# Substitutions in an antibody Fv directed at a PqqD family protein

The target was a PqqD family protein from Eubacteriales: MKTKKGFLLRHLGDEAMVVAIGEASKSFNGMIRLNETGAFYWKELEQGATPEELVAKTLERYEGVDAETARRDVQAFLESIEVALESDGADH

The starting Fv had these heavy (HC) and light (LC) chains, each numbered sequentially: VH: QVQLVQSGAEVKKPGSSVKVSCKASGGTSRGLIYSWVRQAPGQGLEYLGYILLKNGKTNYNEKFKGRVTITADKSTSTAYMELSSLRSEDTAVYYCARSFYPGKNVDVIFEVWGQGTMVTVSS VL: DVVMTQSPLSLPVTLGQPASISCRSSQSLLDSDGENDLNWFQQRPGQSPRRLIYKNIFRMSGVPDRFSGSGSGTDFTLKISRVEAEDVGVYYCMQELQAPYTFGQGTKLEIK

All structures and effects described here came from structure prediction, not from binding measurements.

## Variant 1

HC K104P was combined with LC M60A. The lysine, in CDR-H3, formed a salt bridge with target D73, while the CDR-L2 methionine had no consistent partner. The variant was predicted to bind far more weakly than the starting design, which remained the parent. It could not be placed reliably on the target, possibly because proline distorted the loop.

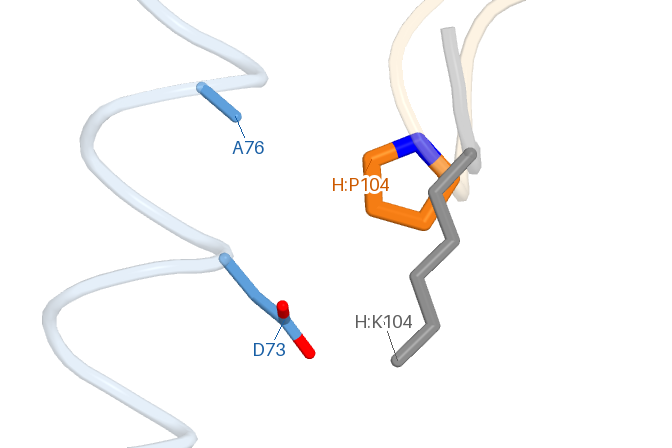
HC K104P near target D73 and A76, with the old side chain gray, the new one orange and target residues blue. Here and below, any dashes link polar atoms that lie close in one sampled model; the description keeps to bonds found in a majority of the models.

## Variant 2

HC G31A added a methyl group to a CDR-H1 glycine that made no lasting target contact. The modelled interface improved, and this became the parent. Alanine only grazed target E79 and S80. Elsewhere, LC S61 gained a hydrogen bond to the target N29 backbone, and HC T28 lost one to target E82. Reduced loop flexibility may explain the benefit.

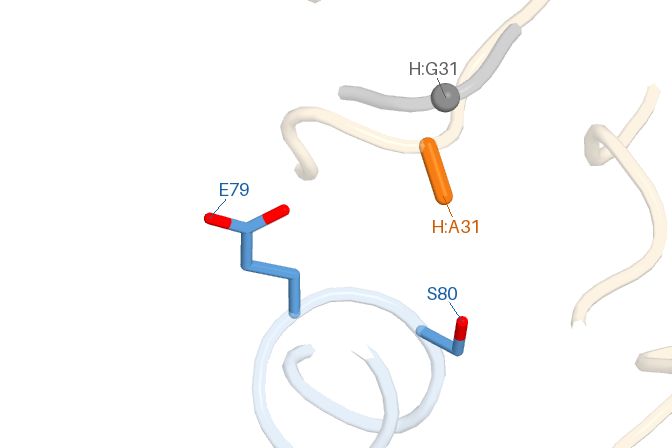
HC G31A beside target E79 and S80.

## Variant 3

HC D107L replaced a CDR-H3 aspartate whose backbone hydrogen-bonded to that of target R33. The calculation strongly disfavored it. No dependable binding arrangement emerged, perhaps because a hydrophobic side chain was poorly suited to the charged surroundings of the arginine.

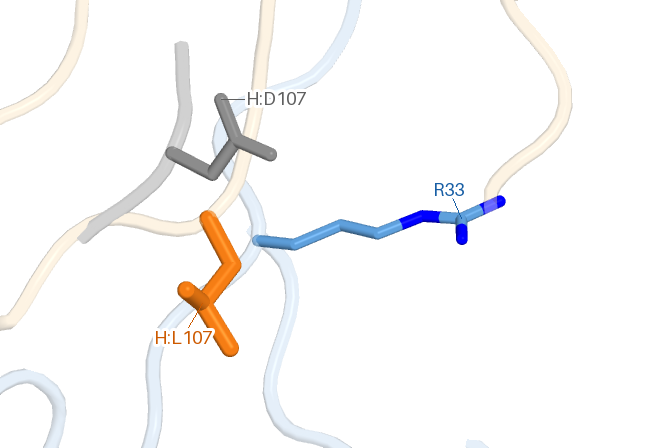
HC D107L beside target R33.

## Variant 4

HC D107E/F110E lengthened that aspartate and replaced a CDR-H3 phenylalanine lying against target F28, N29 and G30. The pair was predicted to boost binding and was carried forward. HC E107 kept the backbone bond and added a salt bridge to target R33. HC E110 still touched target F28 and G30 and hydrogen-bonded to the N29 backbone. Either new polar contact could have contributed.

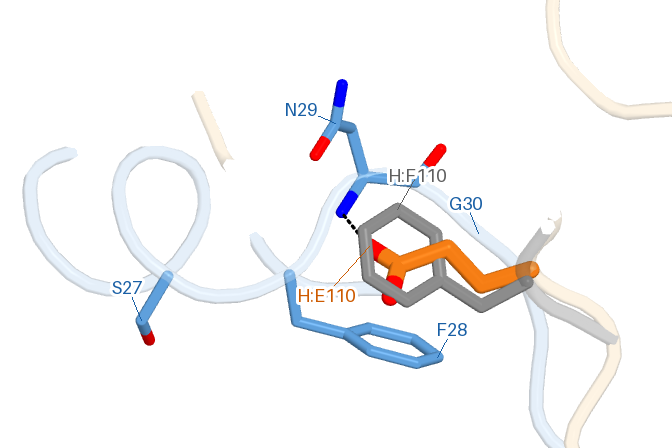
HC F110E with target S27, F28, N29 and G30.

## Variant 5

HC E107D/I109S shortened the partner of target R33 and replaced a CDR-H3 isoleucine that met target M31 through both backbone and side chain. This was expected to reduce affinity. The salt bridge and backbone bonds survived, but serine exchanged packing against target M31 for another hydrogen bond to its backbone. Lost hydrophobic contact was the likely cost.

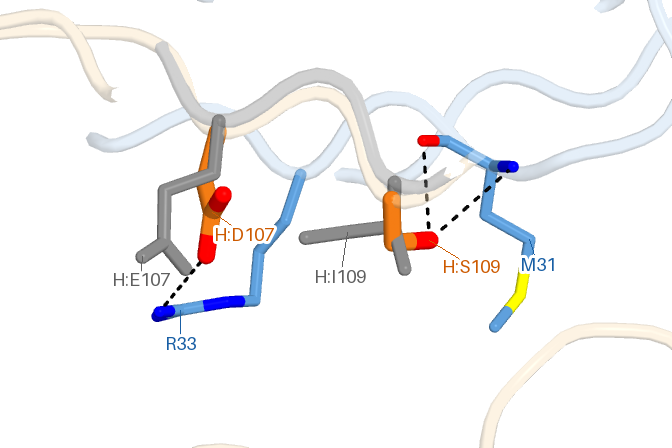
HC E107D/I109S with target M31 and R33.

## Variant 6

HC K104T/E107D altered the residues that formed salt bridges with target D73 and R33. Predicted binding was essentially unchanged, and the parent was kept. Both bridges disappeared, although HC D107 retained its backbone bond and the HC T104 backbone bonded to target N35. Neither bridge seemed essential.

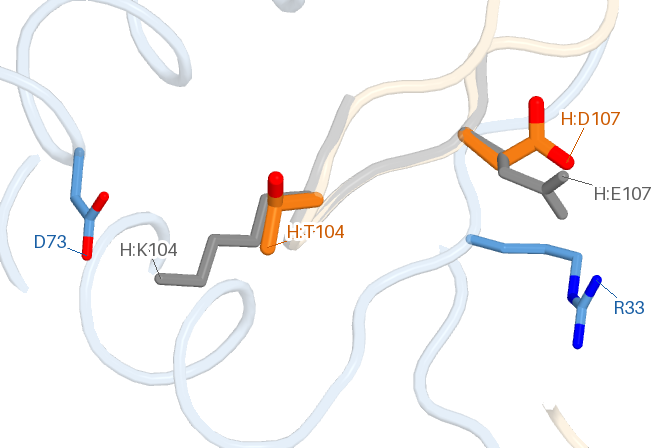
HC K104T/E107D with target D73 and R33.

## Variant 7

HC S29R/I109Q was joined by LC R59K/S61M in CDR-L2. HC S29, in CDR-H1, skimmed target E79 and E82, and HC I109 rested on target M31. LC R59 brushed that methionine, and LC S61 touched target G30. The modelled interface deteriorated. HC R29 packed against target E82 and LC M61 spread over target V19 and N29 to M31, but HC R30 lost its salt bridge with target E79. That loss, or polar glutamine against target M31, may have outweighed the added packing.

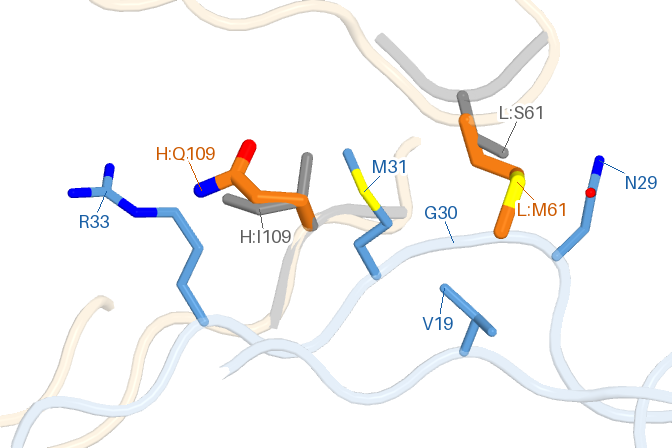
HC I109Q and LC S61M with target V19, N29, G30, M31 and R33.

## Variant 8

HC F100Y added a hydroxyl to a CDR-H3 ring resting on target V83. The calculation showed no clear preference, so the parent stood. Tyrosine touched the valine only lightly, and its hydroxyl apparently found no useful partner.

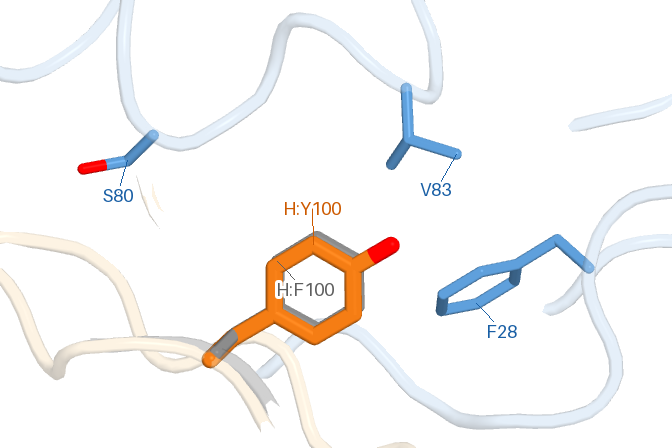
HC F100Y among target F28, S80 and V83.

## Variant 9

HC I109Q, now made alone, replaced the isoleucine lying on target M31. The variant was predicted to bind more weakly. Glutamine preserved the backbone bond and contacted both target M31 and R33. Together with the serine variant, this suggested that the position needed hydrophobic character as well as contact.

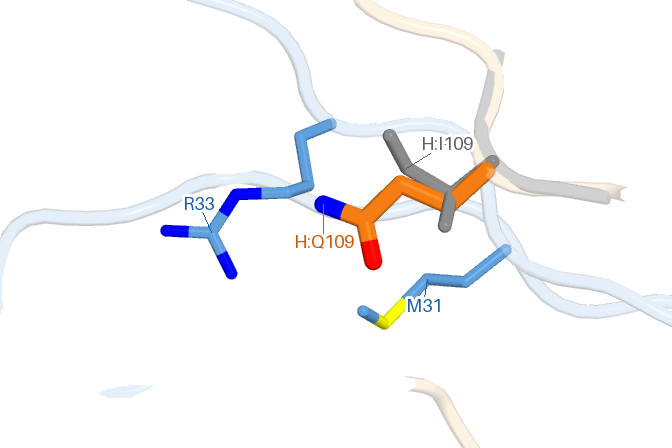
HC I109Q beside target M31 and R33.

## Variant 10

HC F100L/E110V replaced the ring on target V83 and the glutamate that engaged target F28 to G30. The pair was predicted to diminish binding sharply. Leucine made no stable contact, and valine touched only target G30, without the hydrogen bond to N29. HC R30 and HC K54 also lost polar links to target E82 and E79, respectively, suggesting that the disturbance spread beyond CDR-H3.

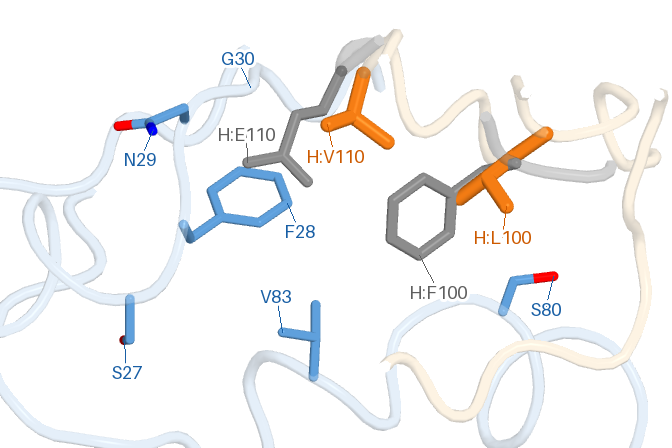
HC F100L/E110V with target S27 to G30, S80 and V83.

## Variant 11

HC F100S/V108Q changed the same ring and a CDR-H3 valine nestled against target F28 and I32. A large reduction in affinity was expected. The model found no convincing placement for the Fv. Polar side chains probably suited these hydrophobic surfaces poorly, although the two effects could not be separated.

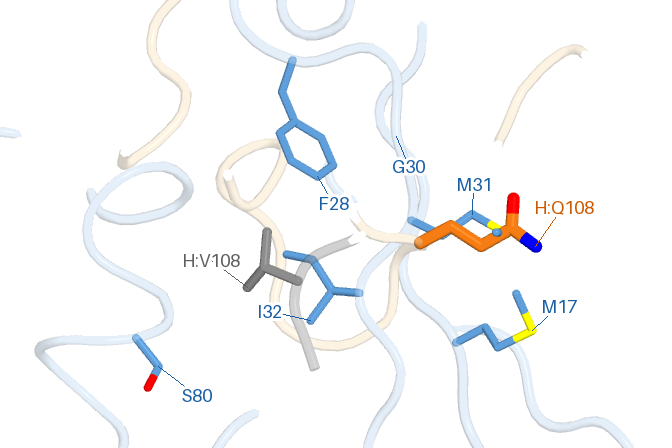
HC V108Q, overlaid on the parent's pose, near target M17, F28, M31 and I32.

## Variant 12

HC F100N/E107K replaced the ring contacting target V83 and reversed the charge paired with target R33. The combination was disfavored by the calculation. Asparagine had no regular partner, while lysine kept the backbone bond but brought a positive charge close to the arginine. Repulsion and lost packing were both plausible causes.

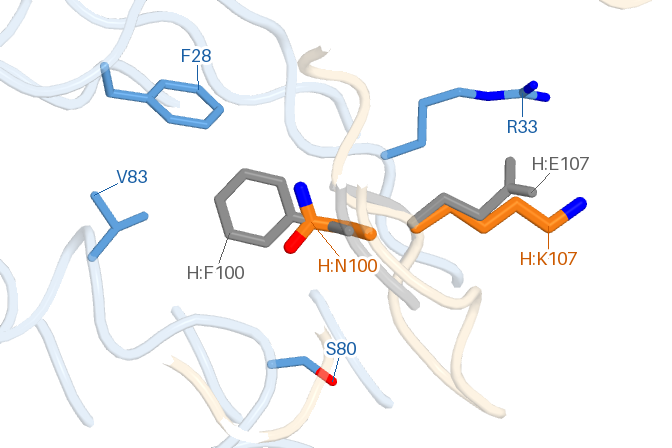
HC F100N/E107K with target F28, R33, S80 and V83.

## Variant 13

HC N105Y/V108E/I109D was combined with the framework substitution LC Y54H. HC N105, in CDR-H3, hydrogen-bonded to target N35 and touched T37. The valine and isoleucine covered target F28, I32 and M31, while LC Y54 grazed target M31 and R33. The modelled interface deteriorated severely, leaving no trustworthy contacts to inspect. Placing acids against hydrophobic target residues was a likely cause.

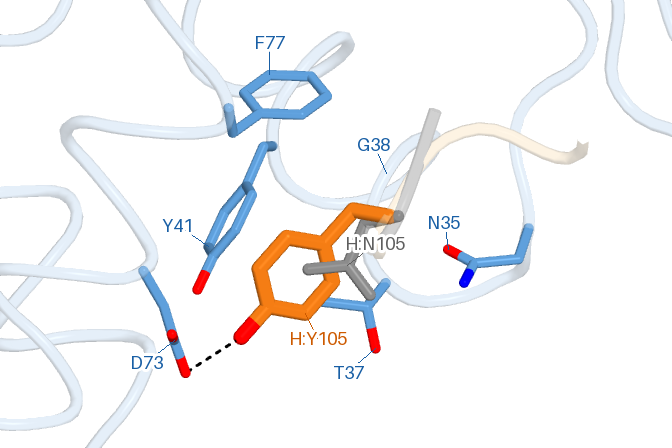
HC N105Y with target N35, T37, G38, Y41, D73 and F77.

## Variant 14

HC R30K/N105H changed a CDR-H1 arginine, which engaged target E79 and E82, and the asparagine bonded to target N35. Expected affinity stayed level, and neither substitution was retained. Lysine lacked the salt bridge to target E79, whereas histidine kept the asparagine's contacts, hydrogen-bonded to target D73 and reached F77. Gains and losses may have cancelled.

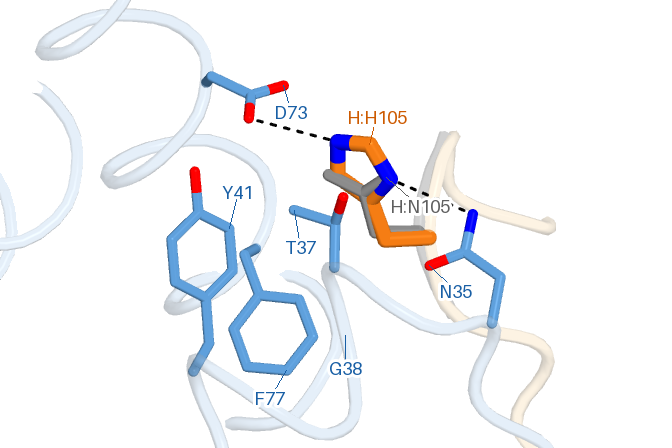
HC N105H with target N35, T37, D73 and F77.

## Variant 15

HC K104Q removed the charge facing target D73. The variant was predicted to bind about as tightly as the parent, which was kept. Glutamine lost the salt bridge, and its backbone bonded to target N35, as threonine's had. The lysine's charge again appeared dispensable.

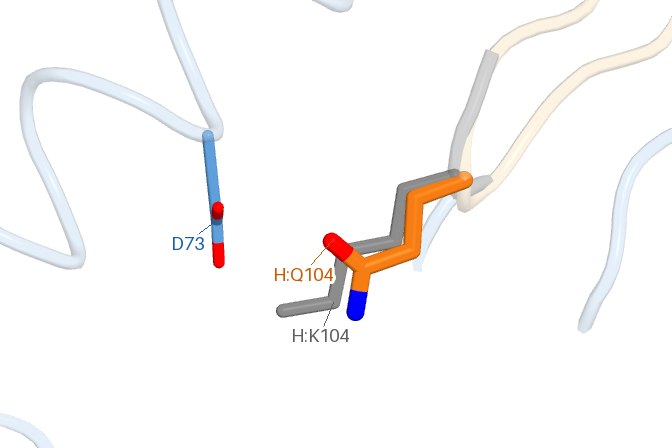
HC K104Q beside target D73.

## Variant 16

HC F100Q/N105V replaced the ring on target V83 and the asparagine against target N35 and T37. Weaker binding was predicted. Glutamine left the valine and bonded to the target S80 backbone. HC V105 gained packing with target G38, Y41 and F77 but lacked the side-chain hydrogen bond to N35. The new contacts apparently could not offset losing the ring, that bond, or both.

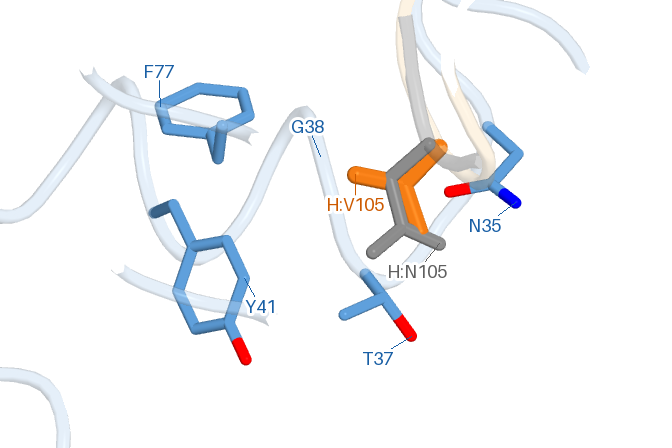
HC N105V with target N35, T37, G38, Y41 and F77.

## Variant 17

HC S29F/F100Y/N105D was combined with LC M60A. In the parent, the serine skimmed target E79 and E82, the phenylalanine lay on target V83, the asparagine bonded to target N35, and the methionine brushed target M31. The set was expected to enhance affinity and became the parent. HC F29 packed against target E82 and V83, while the other new residues kept their predecessors' contacts. HC F100Y alone had been neutral, and the added CDR-H1 ring was a plausible contributor, but no variant isolated it.

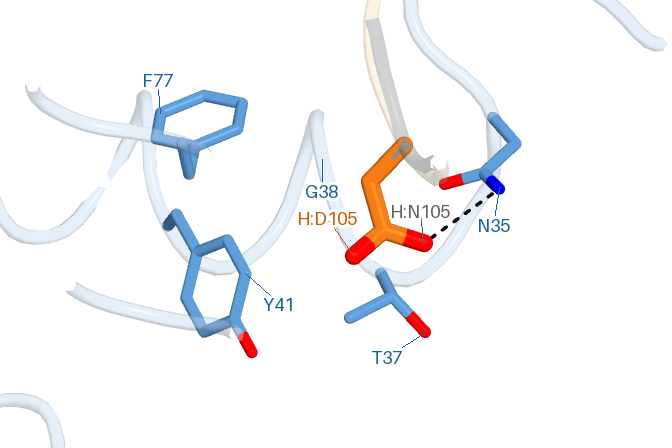
HC N105D with target N35, T37, G38, Y41 and F77.

## Variant 18

LC Y54W enlarged a framework ring lying against target R33. The modelled interface neither improved nor deteriorated, so tyrosine stayed. Tryptophan also reached target M31, but this seemingly added little where HC I109 already provided packing.

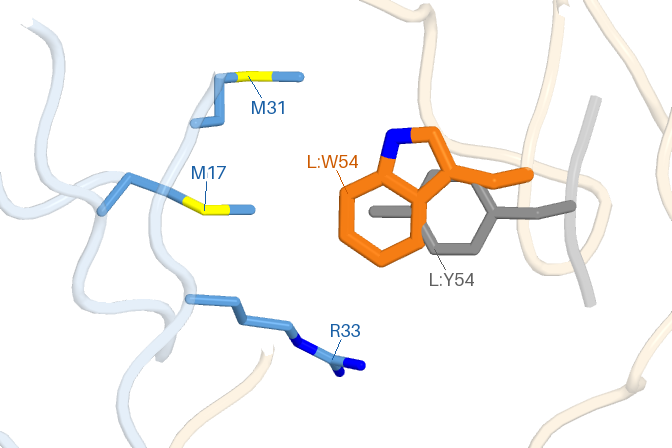
LC Y54W with target M17, M31 and R33.

## The resulting design

Variant 17 was the best overall, carrying HC S29F/G31A/F100Y/N105D/D107E/F110E and LC M60A. Its interface was modelled with confidence, and it was predicted to bind far more tightly than the starting Fv.

Its sequence was: VH: QVQLVQSGAEVKKPGSSVKVSCKASGGTFRALIYSWVRQAPGQGLEYLGYILLKNGKTNYNEKFKGRVTITADKSTSTAYMELSSLRSEDTAVYYCARSYYPGKDVEVIEEVWGQGTMVTVSS VL: DVVMTQSPLSLPVTLGQPASISCRSSQSLLDSDGENDLNWFQQRPGQSPRRLIYKNIFRASGVPDRFSGSGSGTDFTLKISRVEAEDVGVYYCMQELQAPYTFGQGTKLEIK

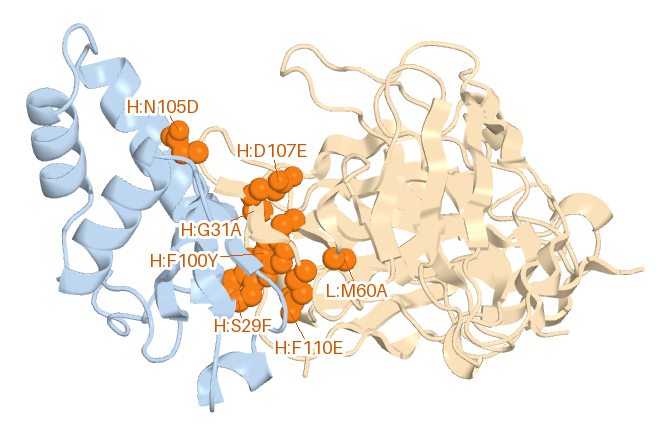
The final complex, with the target pale blue, the binder pale orange and side chains that differ from the start as orange spheres.

## What the target wants from a binder

The predictions favored a CDR-H3 running along the target's strand, with HC positions 105, 107 and 109 pairing backbone to backbone with target N35, R33 and M31. Hydrophobic side chains accompanied this pairing: HC V106 on target L34 and F77, HC V108 on target F28 and I32, and HC I109 on target M31.

Around this core, the calculation preferred a hydrogen-bonding side chain at HC 105, an acid at HC 107, glutamate at HC 110 and an aromatic ring at HC 100. Beside the target helix spanning E79 to V83, the best design carried HC F29, R30 and A31. Several of these preferences rested on combined substitutions. HC 104 tolerated threonine or glutamine, and LC 54 tolerated tryptophan.

The clearest choices to avoid were leucine at HC 107 and polar residues at HC 109. Combinations were also disfavored when they contained proline at HC 104, lysine at HC 107, a polar or charged residue at HC 108, or a nonaromatic residue at HC 100.